User: Which surface of arsenite S-adenosylmethyltransferase from Bacteroidota does this antibody Fv cover?

Target, possibly a single domain: MIFKALRSNMDVDDSVFDDIYPSKIKQLAERHWTPVHVAKMAAEYLVESPMDKVLDIGAGAGKFCLVGASCTQGMFYGVEQRESLVELSNGLAEKHQVHNVAFIHGNIDEICFSYYDAFYFGIWS

Starting Fv: VH: QVQLQESGPGLVKPSQTLSLTCSFSGFSISTYNSFSGWIRQPSGKGLEWLAHIGYAGYKYYNPSLKSRLTISKDTSKNQVSLKITSVTAADTAVYFCAHVQKAIHDEYYWGQGTLVTVSS VL: DIQMTQSTSSLSASVGDRVTITCRASQSIGQGLNWYQQKPGKAVKLLIYYANTLQSGVPSRFSGSGSGTDYTLTISSLQQEDFATYFCQQFYYDTATFGQGTKLEIK

The predicted pose of the binder on its target:
């Protein structure tokens, strides 16, 4: 229901969205994750045309990418060094059928920046 | 080298269960953001998607066949399997396995196919 | 359930022709559309994914376009090796439905 609501451009509270995550991961979210409404606004700004490719540098648990891919027609990619978070994020994308998203285990040094149309740095909070 | 190899019975009698296995070499089926699955093609006809299983283990089935299909994976053997129950002559086809890795540049792999004939 | 329709079952064309093959989805699939090539007795080959992204190693004479429900595959200058059957496939929802195929034959 959460992702269906996002695809219909409806508001979703952070507490409702964050309930997709295991308790241990939610505890890490409290001060550092992009709020749903911020992710939605940023994604809508960054995606100008269908298939615009947005890279989230330091994707964490994937919240920005999952929200952005659900509320826009863009392609969202998240790079993350922590393999366990990459596994979790890709698993959630699969579970909730969000196909226009991919999470990449790796470092910023390994990125071909010319592949992407826009960039997001979601750890400003 | 990346290879997908289908293994199946060749001949199956009506009403029996058809079991297929796909063995992967050159990569792991545990690759992040990947899907493995089965497609069939009856002689002289088009491609029919049957099922696929994702990296996280979620399973997806062709709705018209769902009650007869079971997909599974064995990560230790690097294999994906399909069972089709209660087969009929309509299940006679070439069966392909396929794998997709969704990354910066998506990679799609198909096996060569294995013929399964359902005949008494 | 998602239906994928290729309204033309066969096309005749000559080497050098520009060829367009169409595919329609029964509901919106956004950019979740693949194109495949199959020759008799041969492995299936991916040409295009995400509606317009050319697979590595596929000649640039192939291109894809469309979004939503209506999609096209274009071969800008047909070559001898391009005579084959072409399938579209949606991979946008939790299924992966194929169109019935369009056979491209020598005129």
């Amino acid at each position: 229901m959460i992702f269906k609501a996002l695809r219909s451009n409806m508001d979703v509270d952070d507490s409702v969205f964050d309930d997709i995550y295991p308790s241990k991961i939610k505890q890490l979210a409290e001060r550092h994750w992009t709020p749903v409404h911020v992710a939605k606004m940023a994604a809508e700004y960054l995606v100008e045309s269908p298939m615009d490719k947005v890279l989230d540098i330091g994707a964490g648990a994937g919240k920005f990418c999952l929200v952005g891919a659900s509320c826009t027609q863009g392609m969202f990619y998240g790079v993350e060094q922590r393999e366990s978070l990459v596994e979790l994020s890709n698993g959630l994308a699969e579970k909730h059928q969000v196909h226009n998203v991919a999470f990449i285990h790796g470092n910023i040094d390994e990125i071909c920046f010319s592949y992407y149309d826009a960039f997001y740095f979601g750890i400003w909070s | 080298q990346v290879q997908l190899q289908e293994s199946g019975p060749g001949l199956v009698k009506p009403s029996q269960t058809l079991s297929l296995t796909c063995s992967f070499s050159g990569f792991s089926i545990s690759t992040y953001n990947s899907f493995s699955g089965w497609i069939r093609q009856p002689s002289g006809k088009g491609l029919e998607w049957l099922a696929h299983i994702g990296y996280a283990g979620y399973k997806y089935y062709n709705p018209s066949l769902k009650s007869r299909l079971t997909i599974s994976k064995d990560t230790s053997k690097n294999q994906v399997s399909l069972k089709i129950t209660s087969v009929t002559a309509a299940d006679t086809a070439v069966y392909f396995c396929a794998h997709v890795q969704k990354a910066i540049h998506d990679e799609y792999y198909w096996g060569q196919g294995t013929l399964v004939t359902v005949s008494s | 359930d998602i239906q994928m329709t290729q309204s033309t079952s066969s096309l005749s064309a000559s080497v050098g022709d520009r060829v367009t093959i169409t595919c329609r989805a029964s509901q919106s699939i956004g950019q979740g559309l693949n194109w495949y090539q199959q020759k008799p007795g041969k492995a299936v080959k991916l040409l295009i994914y995400y509606a317009n992204t050319l697979q590595s190693g596929v000649p640039s004479r192939f291109s894809g376009s469309g979004s939503g429900t209506d999609y096209t595959l274009t071969i800008s200058s047909l070559q001898q090796e391009d005579f084959a059957t072409y399938f579209c496939q949606q991979f946008y929802y939790d299924t992966a439905t194929f169109g019935q195929g369009t056979k491209l034959e020598i005129k």

Advisor: The starting Fv cannot be placed reliably, but the site modelled in this series spans a helix, the loop after it, neighboring strands and loops, and the N-terminal region. All structures and outcomes here are computed predictions, not measurements. HC and LC mark the antibody's heavy and light chains, each numbered sequentially; unprefixed residues belong to the target.

User: What does HC A103G, in CDR-H3, do in the first round?

Advisor: With no reliable starting pose, the alanine's contacts are unknown. Glycine is predicted to strengthen binding greatly, and this variant becomes the running best. It only grazes strand residue Y77, so the benefit may come from removing a methyl group or freeing the backbone.

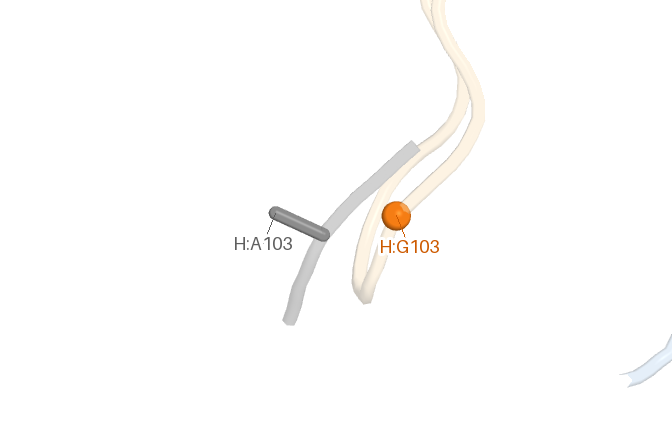
HC A103G, with the old side chain gray and the new orange; target residues, blue in close-ups, are too distant to appear here. In every panel, a dashed line is a polar contact in that particular model; a bond that most other predictions lack is treated as absent in the text.

User: And LC Q31N on that background?

Advisor: This CDR-L1 glutamine rests against loop residues P50 and M51. Predicted binding is reduced, so glutamine stays. Asparagine keeps M51 and hydrogen-bonds to the Q73 backbone but loses P50, perhaps through its shorter reach. HC Y55 also loses contact with N90 and G91.

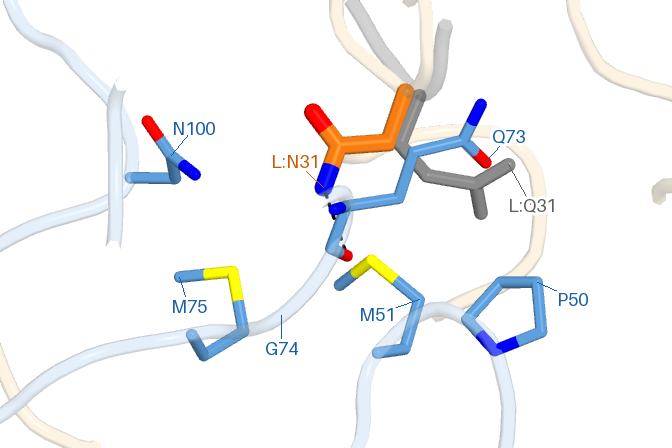
LC Q31N beside P50, M51, Q73, M75 and N100.

User: What about LC F91D?

Advisor: The CDR-L3 phenylalanine lies against H99, in the loop after the helix. Aspartate is predicted to destabilize the complex severely. No dependable pose remains, possibly because a small charged group cannot replace a ring against the histidine.

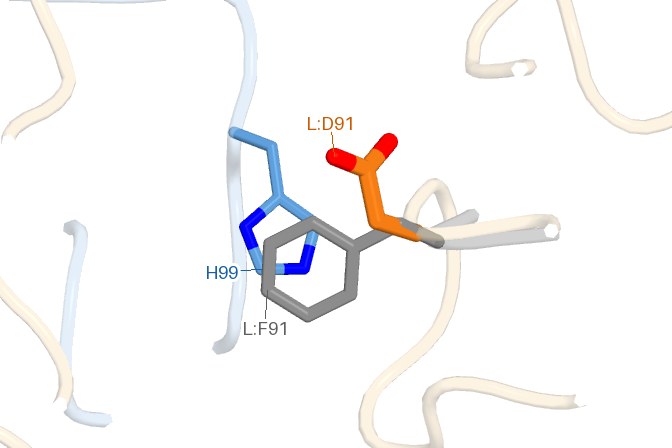
LC F91D near H99, laid onto the earlier design's pose.

User: How does LC G32F fare?

Advisor: This CDR-L1 glycine has no consistent contact with the target. Predicted affinity increases sharply, and the mutation joins HC A103G in the running best. The new ring meets H99 and N100, probably filling vacant space. LC Y93 also reaches K4, while LC Q31 trades P50 for a hydrogen bond to the Q73 backbone.

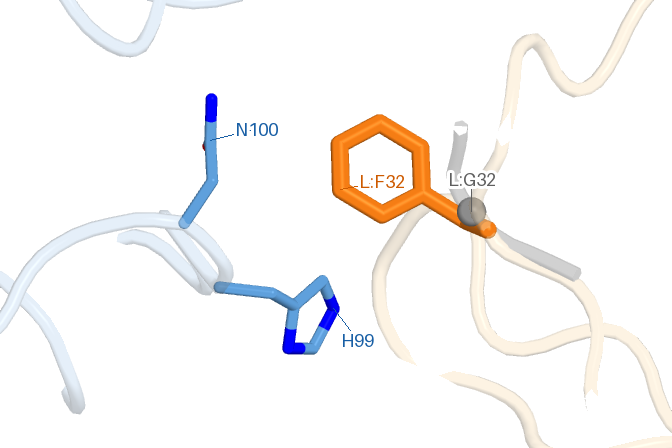
LC G32F with H99 and N100.

User: What happens with HC A56L?

Advisor: The CDR-H2 alanine hydrogen-bonds through its backbone to helix residue E94. Predicted binding is greatly reduced, and alanine is retained. Leucine keeps that bond and adds packing against G91 and E94, while CDR-H1 gains some contacts and loses those with V86 and A102. These mixed changes do not readily explain the drop.

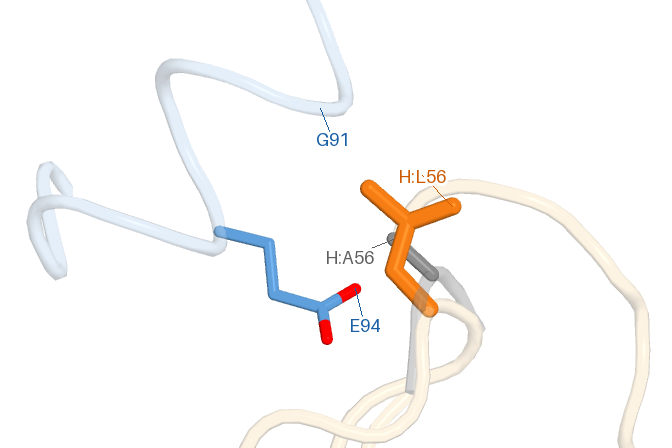
HC A56L with G91 and E94.

User: And LC D94S?

Advisor: This CDR-L3 aspartate just brushes Q97. Predicted binding is essentially unchanged, so the running best stands. Serine makes the same marginal contact, suggesting that the negative charge contributes little.

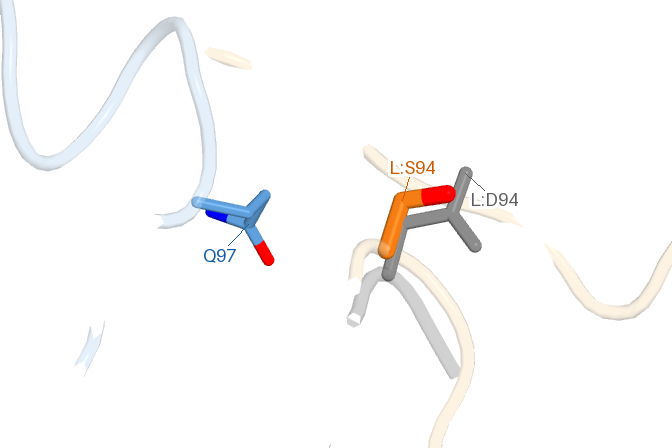
LC D94S beside Q97.

User: What does LC F91N do?

Advisor: In the running best, the phenylalanine both packs against H99 and bonds to it through its backbone. Asparagine is predicted to weaken binding greatly. It scarcely reaches H99, and hydrogen bonds from LC Q31 to Q73 and LC Y50 to H99 disappear. Since asparagine is neutral, losing the ring probably matters even without added charge.

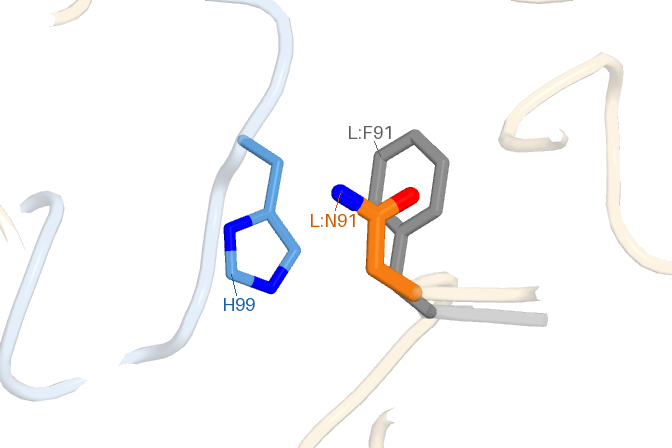
LC F91N beside H99.

User: How about HC K102T with LC G30L/Y93D?

Advisor: The CDR-H3 lysine lies against H99 and bonds to its backbone, and the CDR-L1 glycine skims Q73. The CDR-L3 tyrosine contacts K4 and Q97, with its backbone bonded to H99. Predicted affinity decreases steeply, and the set is dropped. The Fv has no reliable placement; disruption around H99 is plausible, but no single mutation can be blamed.

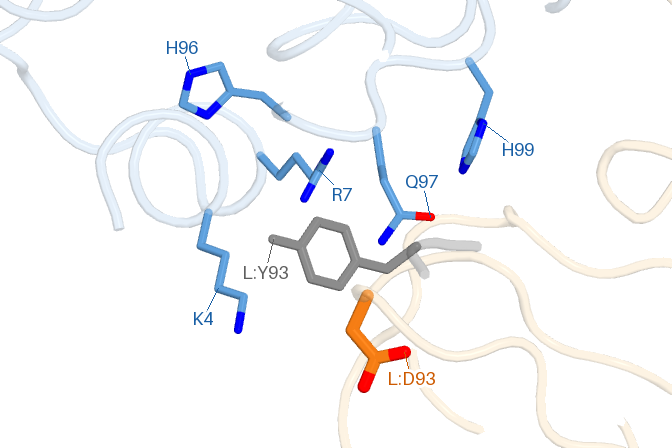
LC Y93D among K4, R7, H96, Q97 and H99.

User: And HC Y32S/Y58L with LC F91M?

Advisor: HC Y32, in CDR-H1, hydrogen-bonds to E83 and covers V86, E87 and N90. HC Y58, in CDR-H2, lies against E94 and K95 with its backbone bonded to E94, while LC F91 holds H99. The combination is predicted to destabilize the complex greatly. Its pose is uncertain, perhaps because aromatic surface is removed from both helix and loop contacts at once.

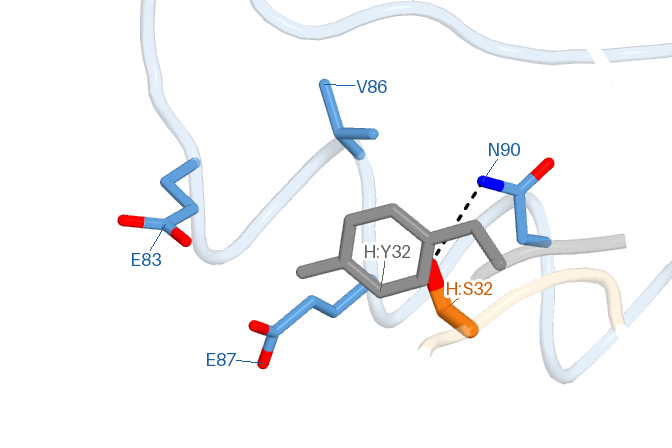
HC Y32S with E83, V86, E87 and N90.

User: What comes of HC Y32H/Y55W with LC Y50L?

Advisor: HC Y32 lies along the helix, and the backbone of HC Y55, in CDR-H2, bonds to E94. LC Y50, in CDR-L2, touches M51 and M75 and bonds to the H99 backbone. Predicted binding is much reduced, leaving the running best in place. No trustworthy pose emerges. Altered ring sizes or lost hydroxyls could contribute, but their effects cannot be separated.

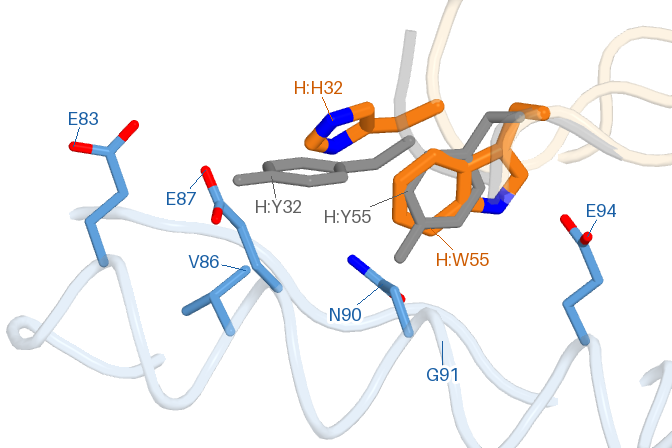
HC Y32H/Y55W with E83, V86, E87, N90, G91 and E94.

User: What about HC F35N with LC F32D/Y93L?

Advisor: HC F35, in CDR-H1, contacts E94; LC F32 covers H99 and N100; and LC Y93 meets K4, Q97 and H99. Together the mutations are predicted to weaken binding severely. Aspartate forms a salt bridge with R7, but asparagine has no lasting contact and leucine keeps only its backbone bond to H99. HC I104 also loses Y77, and LC Q31 loses Q73. The charge pair apparently cannot offset the lost packing.

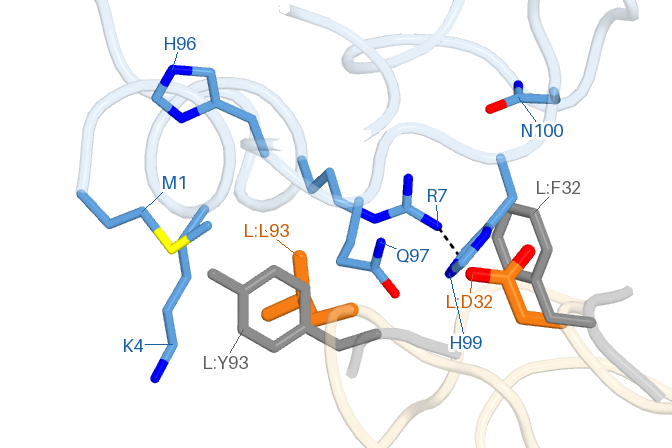
LC F32D/Y93L with K4, R7, Q97, H99 and N100.

User: And HC Y58K alone?

Advisor: The tyrosine rests on E94 and K95 at the helix end, its backbone bonded to E94. Predicted affinity decreases sharply, so tyrosine stays. The variant has no settled pose. Lysine could in principle pair with E94, but it lacks the flat ring and may be repelled by K95.

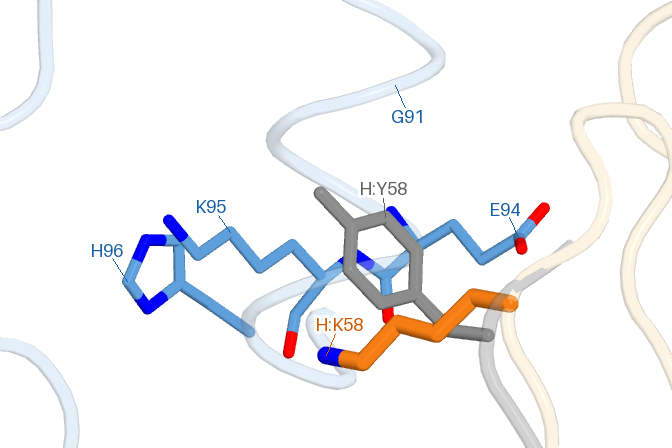
HC Y58K laid onto the earlier design's pose, with G91, E94, K95 and H96.

User: What does HC Y32W do?

Advisor: This tyrosine bonds to E83 and lies over V86, E87 and N90. Predicted binding is about the same, and the mutation is not carried forward. Tryptophan packs against E83, V86, E87 and H105, and HC F35 picks up Q97. The broader ring may make up for the missing hydrogen bond.

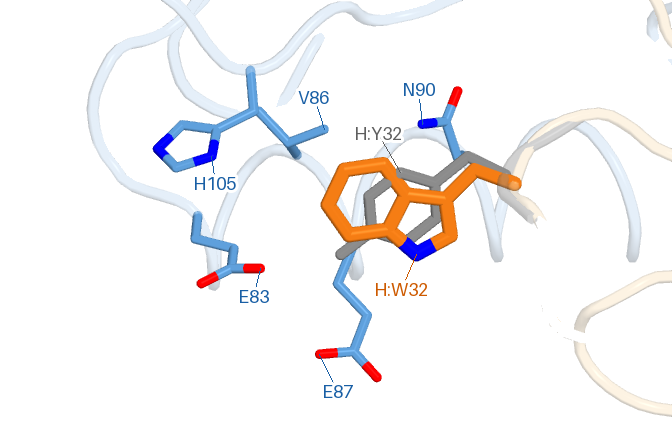
HC Y32W with E83, V86, E87, N90 and H105.

User: How does HC G54N/G103S with LC F91Y fare?

Advisor: HC G54, in CDR-H2, grazes E94, the HC G103 backbone bonds to Y77, and LC F91 engages H99. This set is predicted to destabilize the complex severely. The Fv cannot be positioned with confidence. Each mutation adds bulk, so crowding is possible, though its location is unresolved.

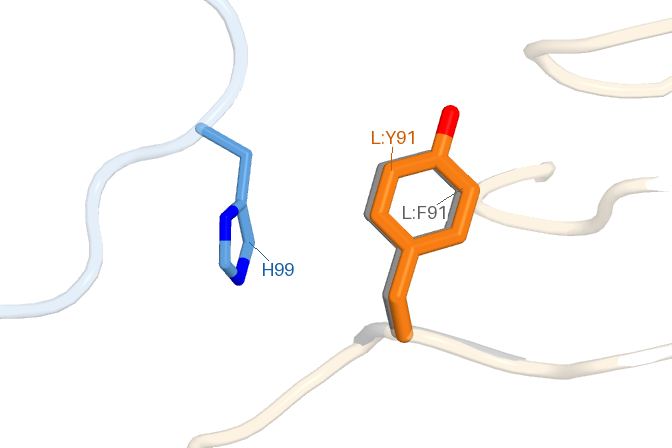
LC F91Y near H99, laid onto the earlier design's pose.

User: And LC D94P?

Advisor: The aspartate has only its glancing contact with Q97. Predicted binding is greatly reduced, and aspartate remains. Proline still brushes Q97, but neighboring LC Y93 loses K4 and its backbone bond to H99, and LC Q31 loses Q73. Because serine is tolerated, the likely cause is proline's constraint on the loop backbone.

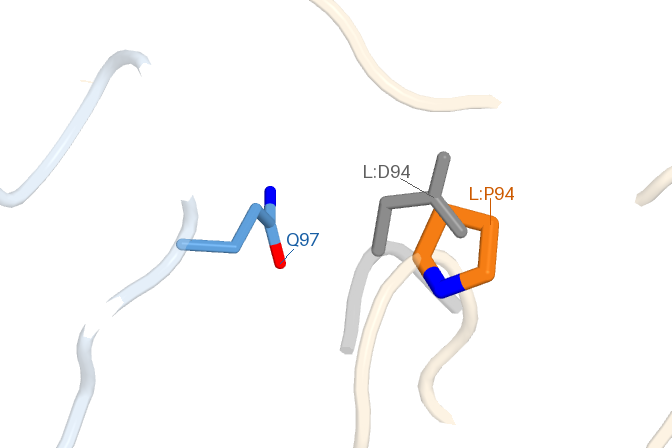
LC D94P beside Q97.

User: What happens with HC N33S/Y60F and LC T53R?

Advisor: HC N33, in CDR-H1, bonds to N90 and touches A102. HC Y60, in CDR-H2, bonds to the E94 and K95 backbones and rests on Q97. LC T53, in CDR-L2, hardly reaches M51. Predicted binding is improved, and all three enter the running best.

Serine keeps only the N90 bond and phenylalanine only the Q97 packing, while arginine lies along M51 and bonds to its backbone. HC F35 gains Q97, and LC Q31 loses Q73. Arginine's reach may help, but this round does not isolate it.

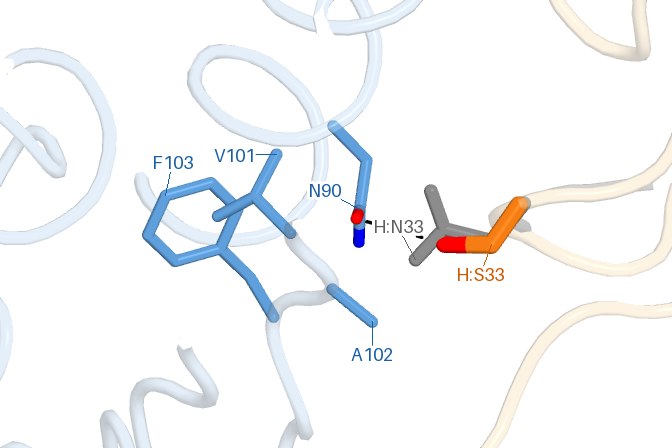
HC N33S with N90, V101, A102 and F103.

User: What about HC Y55K with LC F32S/F91Q?

Advisor: HC Y55 now covers N90 and G91, bonds to the E87 and G91 backbones, and holds E94 through its own backbone. Both LC phenylalanines contact H99, and LC F32 also meets N100. Predicted affinity decreases greatly, so the set is not kept.

Lysine and glutamine retain only their backbone bonds, and serine has no stable contact. CDR-H1 loses contacts with E87 and N90. New ones form with target residues I104, Y77 and N100, but apparently cannot replace the three rings.

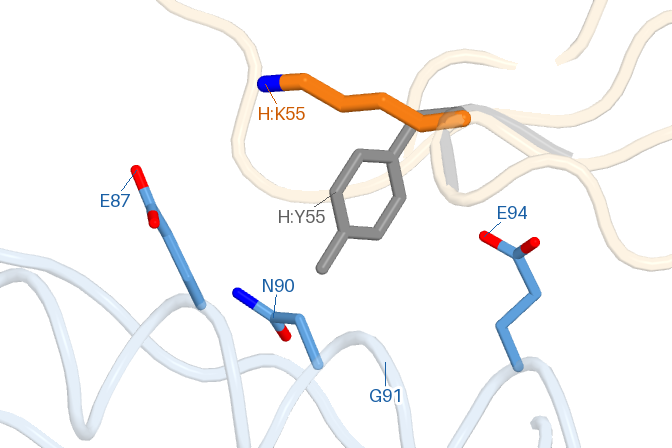
HC Y55K with E87, N90, G91 and E94.

User: Which variant ranks highest overall?

Advisor: The one carrying HC N33S/Y60F/A103G and LC G32F/T53R. Its predicted binding is greatly improved over the start, and its interface is modelled with confidence.

Its sequence: VH: QVQLQESGPGLVKPSQTLSLTCSFSGFSISTYSSFSGWIRQPSGKGLEWLAHIGYAGYKFYNPSLKSRLTISKDTSKNQVSLKITSVTAADTAVYFCAHVQKGIHDEYYWGQGTLVTVSS VL: DIQMTQSTSSLSASVGDRVTITCRASQSIGQFLNWYQQKPGKAVKLLIYYANRLQSGVPSRFSGSGSGTDYTLTISSLQQEDFATYFCQQFYYDTATFGQGTKLEIK

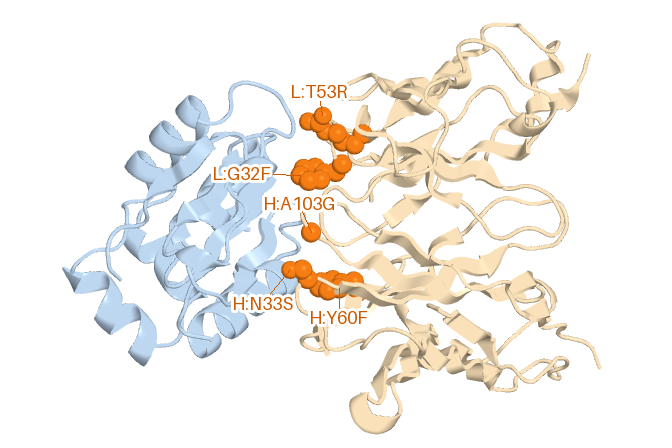
The whole final complex, with the target pale blue, the binder pale orange and side chains that differ from the start as orange spheres.

User: What does this target want from a binder?

Advisor: The predictions favor aromatic packing around the H99 loop. The clearest cases are phenylalanines at LC 32 and LC 91, accompanied in the model by LC Y50, LC Y93 and HC K102.

Along the helix, they favor tyrosine at HC 58 and a large aromatic, tyrosine or tryptophan, at HC 32. HC Y55 covers N90 and G91, while the backbone of HC 55 through 58 hydrogen-bonds to E94. Small residues are preferred at two positions: alanine at HC 56 and glycine at HC 103, beside which HC I104 meets Y77, Y115 and Y116. Serine at HC 33, phenylalanine at HC 60 and arginine at LC 53 are supported only as a group.

The predictions argue against small polar residues at LC 91, lysine at HC 58, leucine at HC 56, shortening LC Q31 to asparagine, and proline at LC 94, even though that position hardly contacts the target.